Target, an archaeal metallopeptidase domain-containing protein: MSFYGQRLEKAKDLADIFEIVKDAVRARLGMSRGGLMLGLAELGGSPQGWIGGLYPVATNVIVMNKGPMQRILEQSPELYKPYCFHILLHEYIHAVGYMDEALTRRKALEVSEALFGKDHLTTRMAADIMQFFPALAYPAPMPAPQGMDMELVKGFDRSSASYIY

Starting binder, a 63-residue minibinder: MKRRPEDLSPEEQVELAREIVRRFPEIVERYRDELGSEEGRARVLAALEEELGDENKPAVYFR

The predicted pose of the binder on its target:
Amino acid sequence: MSFYGQRLEKAKDLADIFEIVKDAVRARLGMSRGGLMLGLAELGGSPQGWIGGLYPVATNVIVMNKGPMQRILEQSPELYKPYCFHILLHEYIHAVGYMDEALTRRKALEVSEALFGKDHLTTRMAADIMQFFPALAYPAPMPAPQGMDMELVKGFDRSSASYIY
Amino acid sequence: MKRRPEDLSPEEQVELAREIVRRFPEIVERYRDELGSEEGRARVLAALEEELGDENKPAVYFR
Repeated sequence: MSFYGQRLEKAKDLADIFEIVKDAVRARLGMSRGGLMLGLAELGGSPQGWIGGLYPVATNVIVMNKGPMQRILEQSPELYKPYCFHILLHEYIHAVGYMDEALTRRKALEVSEALFGKDHLTTRMAADIMQFFPALAYPAPMPAPQGMDMELVKGFDRSSASYIY
Repeated sequence: MKRRPEDLSPEEQVELAREIVRRFPEIVERYRDELGSEEGRARVLAALEEELGDENKPAVYFR
């Protein structure tokens, strides 16, 4: 198992995973951004297509969808850390300036392959997320939340380097 | 004129994200049966742009 594969296995929380994401993007894409916050929220979705997260472009806030995270942790816990890495990597690549979805997916695959190799769950997920979560990991239908709010993850950005323009 | 993160205070950034998060599930629910298709995802993105404004439209990870 690679150094990054061992590091991902030892990660205790989303903040640990995000430090790996930041290191990876700096090493492979030469980009970094500090001061990011992580929100967790119920974003909705359906069995036919669920939503991993979103990035509000004018902010330093990345948002992950709690539904898929909970389903994966319950049904396929070995996929949980690879999944969280995959989503955080995608949103962080947006945050450092790549806004086109196809390009972002391609960069995420390149980074994942460089860090973990072709056979690692994270890389295979970046190559084809559709093969990992057929029926068992689909989020349950959820009503539109009323008064629901985004939960901010404490201590998320433990290190930062930012480009000052 | 694109809005940049540094144009907003940390509190304003969180509140913008909260506003998007409050509205996003309701918009997605309208297209719930179509989320597996490119056309349905495009309709969600178009609705987000219309209701939030182009400057506030988030990038969305669709599975």

The site combines the target's strands, which carry W50 through P56, with nearby loops and helical residues including H86, H90 and H94. The binder lays its first helix across the target's M37, L43, V61 and M150, while its C-terminal strand pairs with the target's backbone between W50 and Y55. All structures and binding effects here are computed predictions and may be mistaken.

The starting binder is the baseline. What happens when it takes E6F, F24Q and A59F? The variant is expected to be a much weaker binder. The binder's Q24 keeps the target's I51 but loses L43 and L54. Its F59 leaves the target's Y55 for G52, G53, H86 and H90, the original partners of the binder's Y61, which suggests the strand has slipped out of register.

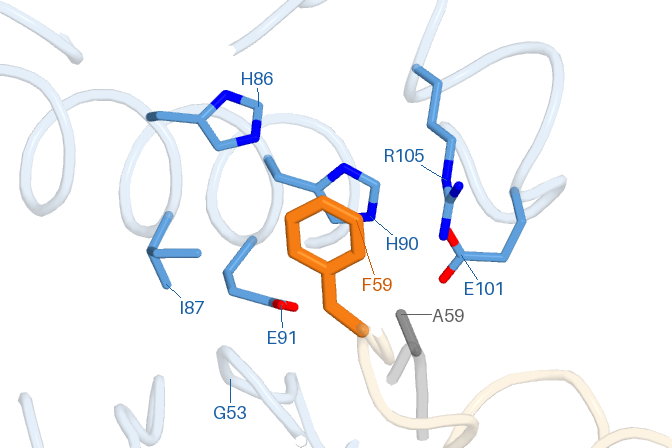
A59F near the target's G53, H86 and H90, with the old binder laid onto the new pose, the old side chain gray, the new one orange and target residues blue. Throughout, dashed lines are the polar contacts of just the one model drawn; some don't hold up in repeat predictions, and the text doesn't count them.

How do V28T, V60A and R63F fare? They are predicted to be tolerated, leaving the baseline in place. The binder's T28 still meets the target's I51, and position 60 makes little contact either way. Its F63 keeps the backbone hydrogen bond to the target's W50 and trades arginine's other hydrogen bonds for packing against Y83 and F133.

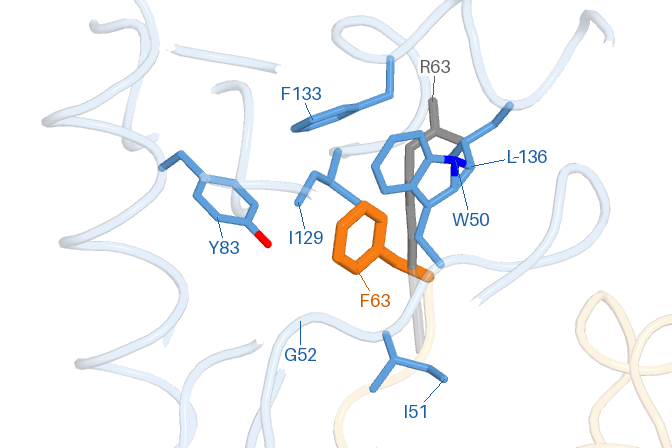
R63F among the target's W50, Y83, I129 and F133.

What about R18H, L35Q and R63I? This set is expected to reduce affinity. The binder's H18 hydrogen-bonds to the target's D149 instead of the M150 backbone, and I63 still pairs with W50. The binder's polar Q35 gives up leucine's packing on the target's G45 and G49, a possible source of the loss.

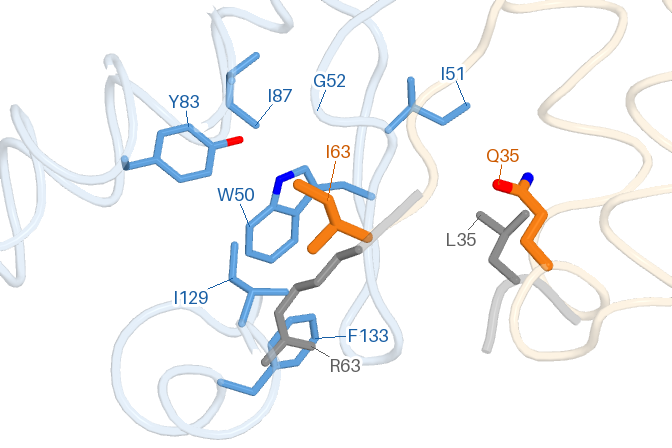
R63I and L35Q, with the target's W50, I51, I129 and F133.

Where do R22H, R32V and A59V lead? They come out far behind in the prediction. Removing the binder's two arginines costs a salt bridge to the target's D149 and a hydrogen bond to its G45 backbone. The binder's V59 keeps alanine's contacts but adds none to compensate.

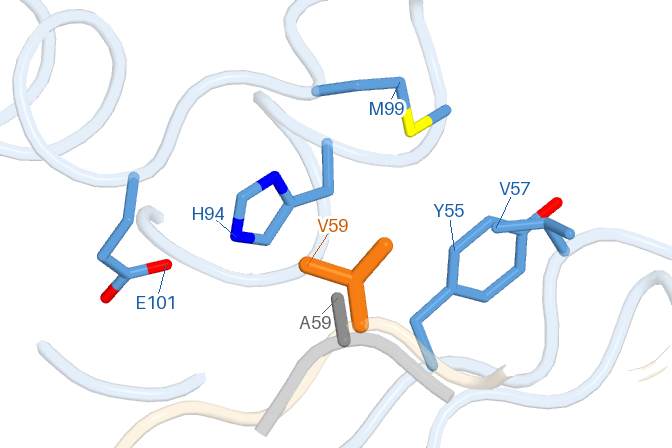
A59V beside the target's Y55, V57 and H94.

How does the binder respond to P5M, I20Q and F62Y? These mutations are predicted to be very damaging. The binder's M5 leaves the target's A58 and T59 for R33, while Q20 stays on P56. Its Y62 loses both packing on the target's I51 and a backbone hydrogen bond to R105. The strand seems to slide, since the binder's K57 replaces A59 opposite the target's Y55.

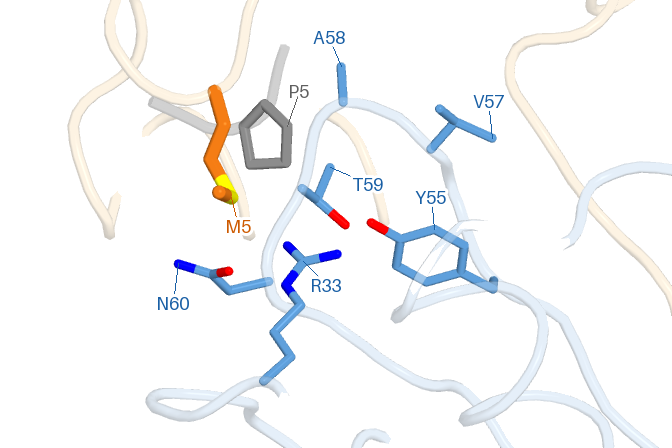
P5M with the target's R33, A58 and T59.

What do Q13N, R22Y and L35Y do? Predicted affinity drops sharply. The binder's shorter N13 holds the backbone of the target's N60 but loses glutamine's other hydrogen bond to that residue. Its uncharged Y22 cannot form the salt bridge to the target's D149, and Y35 keeps G49 but misses G45.

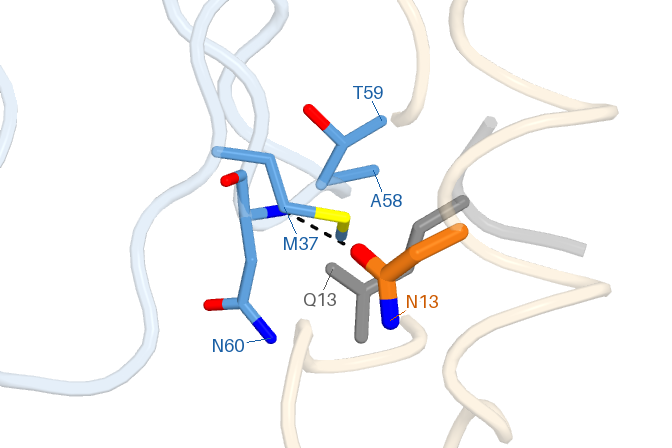
Q13N next to the target's T59 and N60.

What is the effect of E6D, A17V and F24Y? The result is expected to be a weaker binder. The binder's V17 adds contacts with the target's P56 and T59, but Y24 loses L43. The pose shifts, and the binder's R32 parts from the target's G45 and S46. Extra bulk on this helix face may displace it.

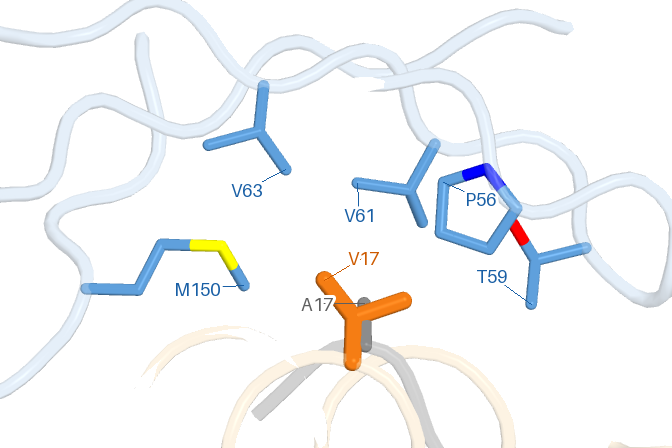
A17V among the target's P56, T59, V61 and M150.

How about P5Y, V14A and P25A? Together they are predicted to be harmful. The binder's Y5 gains a hydrogen bond to the target's N60 while Q13 loses its own, so the two may compete. The small alanines at binder positions 14 and 25 only graze the target's hydrophobic M37, L152 and L43.

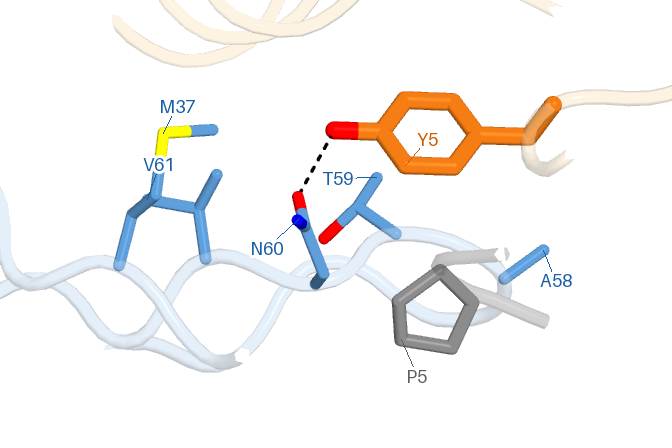
P5Y near the target's A58, T59 and N60, with the old binder laid onto the new pose.

What comes of F24P, E29D and V60R? The variant falls far behind in the prediction. It has no reliable modelled placement, so contacts cannot say why. Proline does remove a well-packed ring from the binder and may disrupt its helix.

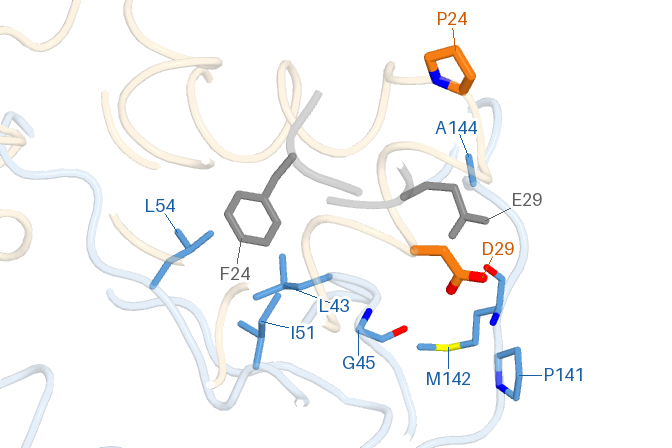
F24P and E29D with the target's L43, I51 and L54, the variant laid onto the earlier design's pose.

And Q13V, L35E and A59G? They are expected to reduce affinity greatly. The binder's position is again too uncertain to read contacts. Chemically, valine lacks glutamine's hydrogen-bonding side chain, glutamate puts charge where leucine packed, and glycine may loosen the strand.

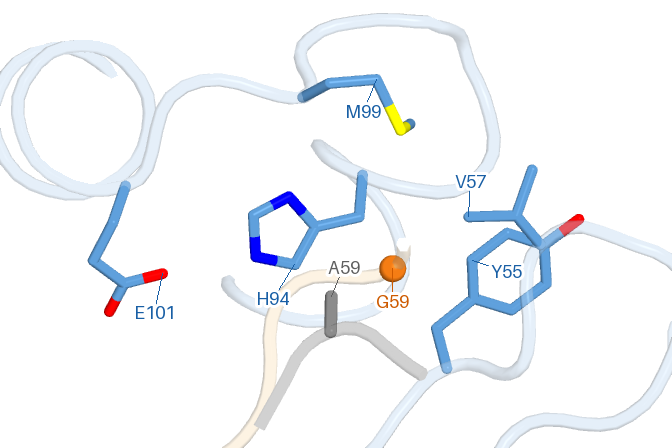
A59G with the target's Y55, V57 and H94.

How does the combination of Q13D, L35T and E55M perform? It is predicted to be highly damaging. The binder's D13 still hydrogen-bonds to the target's N60, and M55 gains a backbone bond to V57. But the pose shifts, the binder's T35 scarcely reaches the target, and its R32 loses its hydrogen bonds to the target's G45 and S46.

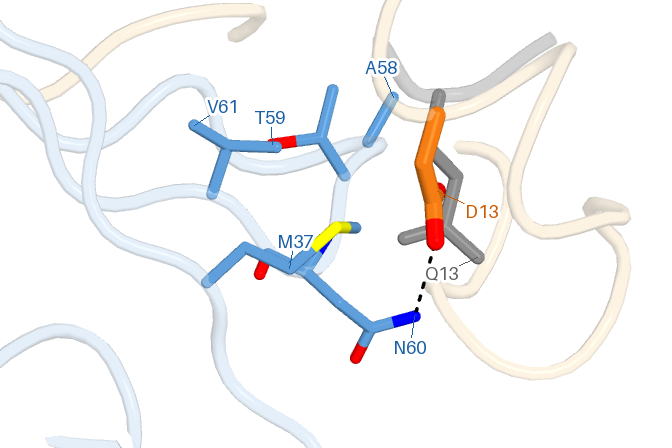
Q13D beside the target's M37, T59 and N60.

What follows from P5D, I20V and Y61F? A much weaker binder is expected. The binder's D5 has no stable contact, though V20 adds the target's L54. Without a hydroxyl, the binder's F61 loses the hydrogen bond to the target's H86, and its backbone pairing with G52 and G53 also goes. That hydroxyl may help set the strand's register.

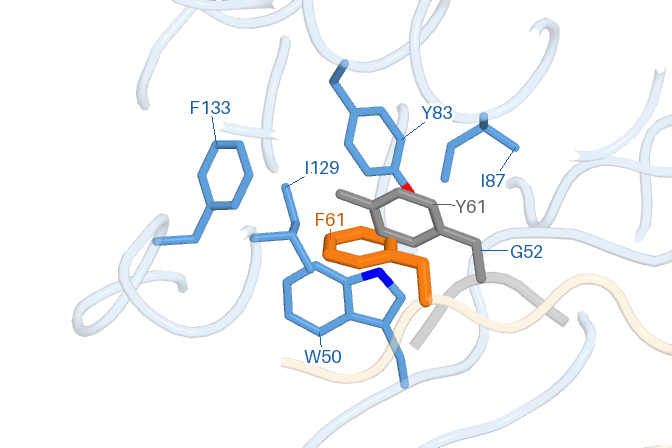
Y61F near the target's G52, I87 and I129, with the old binder laid onto the new pose.

Where do Q13N, I20M and E55Y land? They finish well behind in the prediction. The binder's N13 again misses a hydrogen bond to the target's N60, M20 stays on P56, and Y55 gains packing on V57 and A58. Farther away, the binder's R32 loses its hydrogen bonds to the target's G45 and S46, which these local changes do not readily explain.

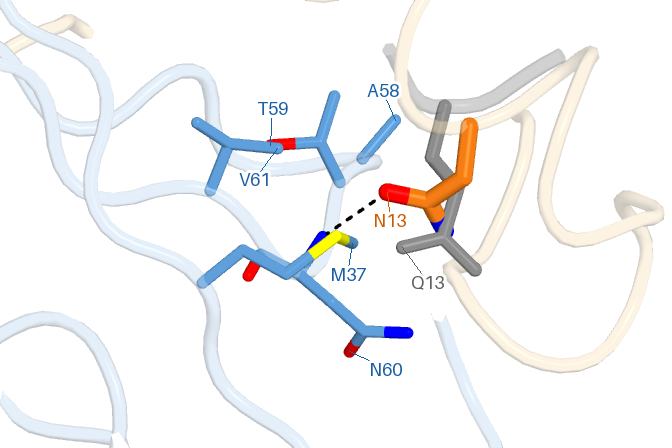
Q13N with the target's M37, T59 and N60.

What happens with P5L, V21Y and F62G? The set is predicted to be severely harmful. No dependable pose emerges, so any cause is conjecture. Tyrosine may be too large where the binder's V21 sat among the target's A41, L43, V63 and M150, and glycine removes the ring that covered I51.

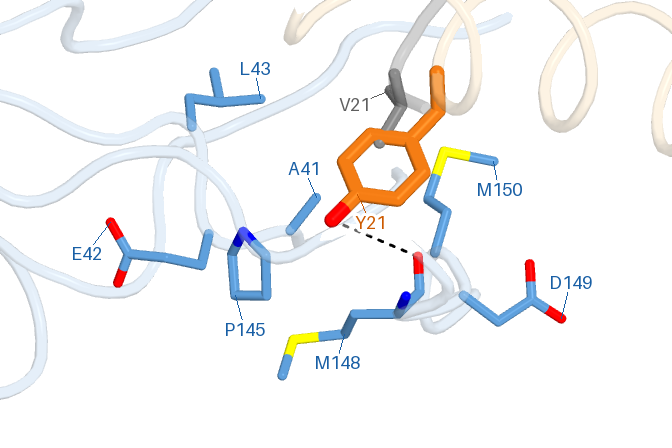
V21Y with the target's A41, L43 and M150.

How do V14I, E26R and R63A compare? They are expected to enhance affinity, and this variant becomes the baseline. The binder's I14 offers a larger hydrophobic side chain to the target's M37 and L152, while R26 makes no lasting contact. Its A63 keeps only the backbone bond to the target's W50, so arginine seems dispensable there. The binder's G36 also gains a backbone bond to the target's Q48, but no single mutation can be credited.

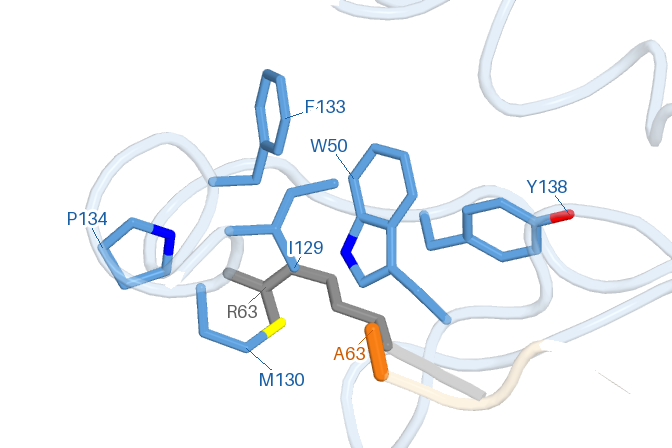
R63A beside the target's W50, I129 and M130.

What do Q13I, V21L and L35I do on that background? They are expected to weaken binding greatly. The binder's I13 loses the hydrogen bond to the target's N60 backbone, and I35 loses G45. Its longer L21 leaves the target's A41 for L54, V63 and M148, perhaps nudging the helix, as the neighboring R22 loses its salt bridge to the target's D149.

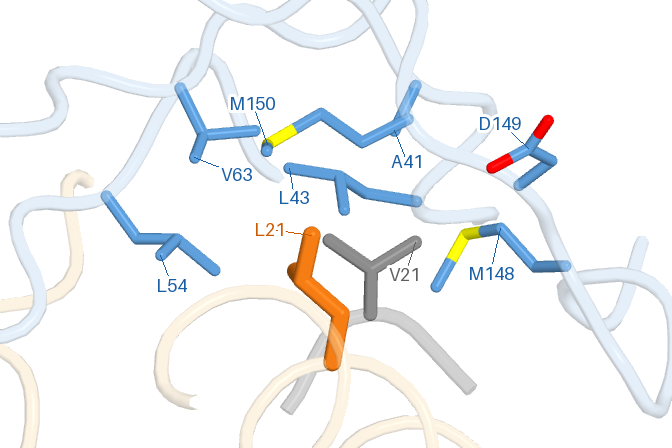
V21L among the target's A41, L54, V63 and M150.

What about K57A, P58V and A59L? They are predicted to be advantageous and join the baseline. The binder's A57 gains a backbone hydrogen bond to the target's V57, and V58 keeps packing on L54 with a side chain better suited to a strand than proline. The binder's L59 stays paired with the target's Y55 and now packs on V57 and M99 as well as H94. Leucine may reach farther than valine without displacing the strand as phenylalanine seemed to, though these mutations were only tried together.

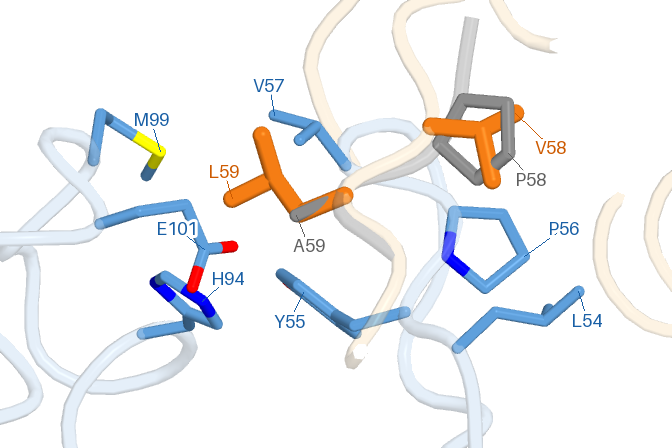
A59L and P58V with the target's L54, V57, H94 and M99.

The best design carries V14I, E26R, K57A, P58V, A59L and R63A, and comes out far ahead of the start in the prediction, with a confidently modelled interface.

Final binder: MKRRPEDLSPEEQIELAREIVRRFPRIVERYRDELGSEEGRARVLAALEEELGDENAVLVYFA

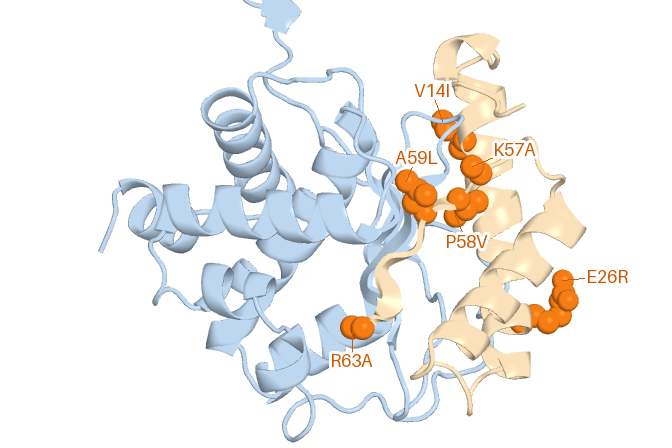
The final complex, with the target pale blue, the binder pale orange and side chains that differ from the start as orange spheres.

For this target, the predictions favor a binder strand that pairs in register with the target's backbone from W50 to V57. On the binder, that means alanine at 57, valine at 58, leucine at 59, tyrosine at 61 to hydrogen-bond with the target's H86, and phenylalanine at 62 to cover its I51. A small residue suffices at binder position 63.

Along the binder's helix, they favor a closely fitted hydrophobic face of I14, A17, I20, V21 and F24, with Q13 hydrogen-bonding to the target's N60. Binder residues P5, R22, R32 and L35 also look worth keeping, since every variant that replaced one fell behind. The changes to avoid appear to be extra bulk at binder positions 17 and 21, polar groups or proline at 24, and an aromatic ring at 59. Because mutations came in groups, each of these preferences remains an inference.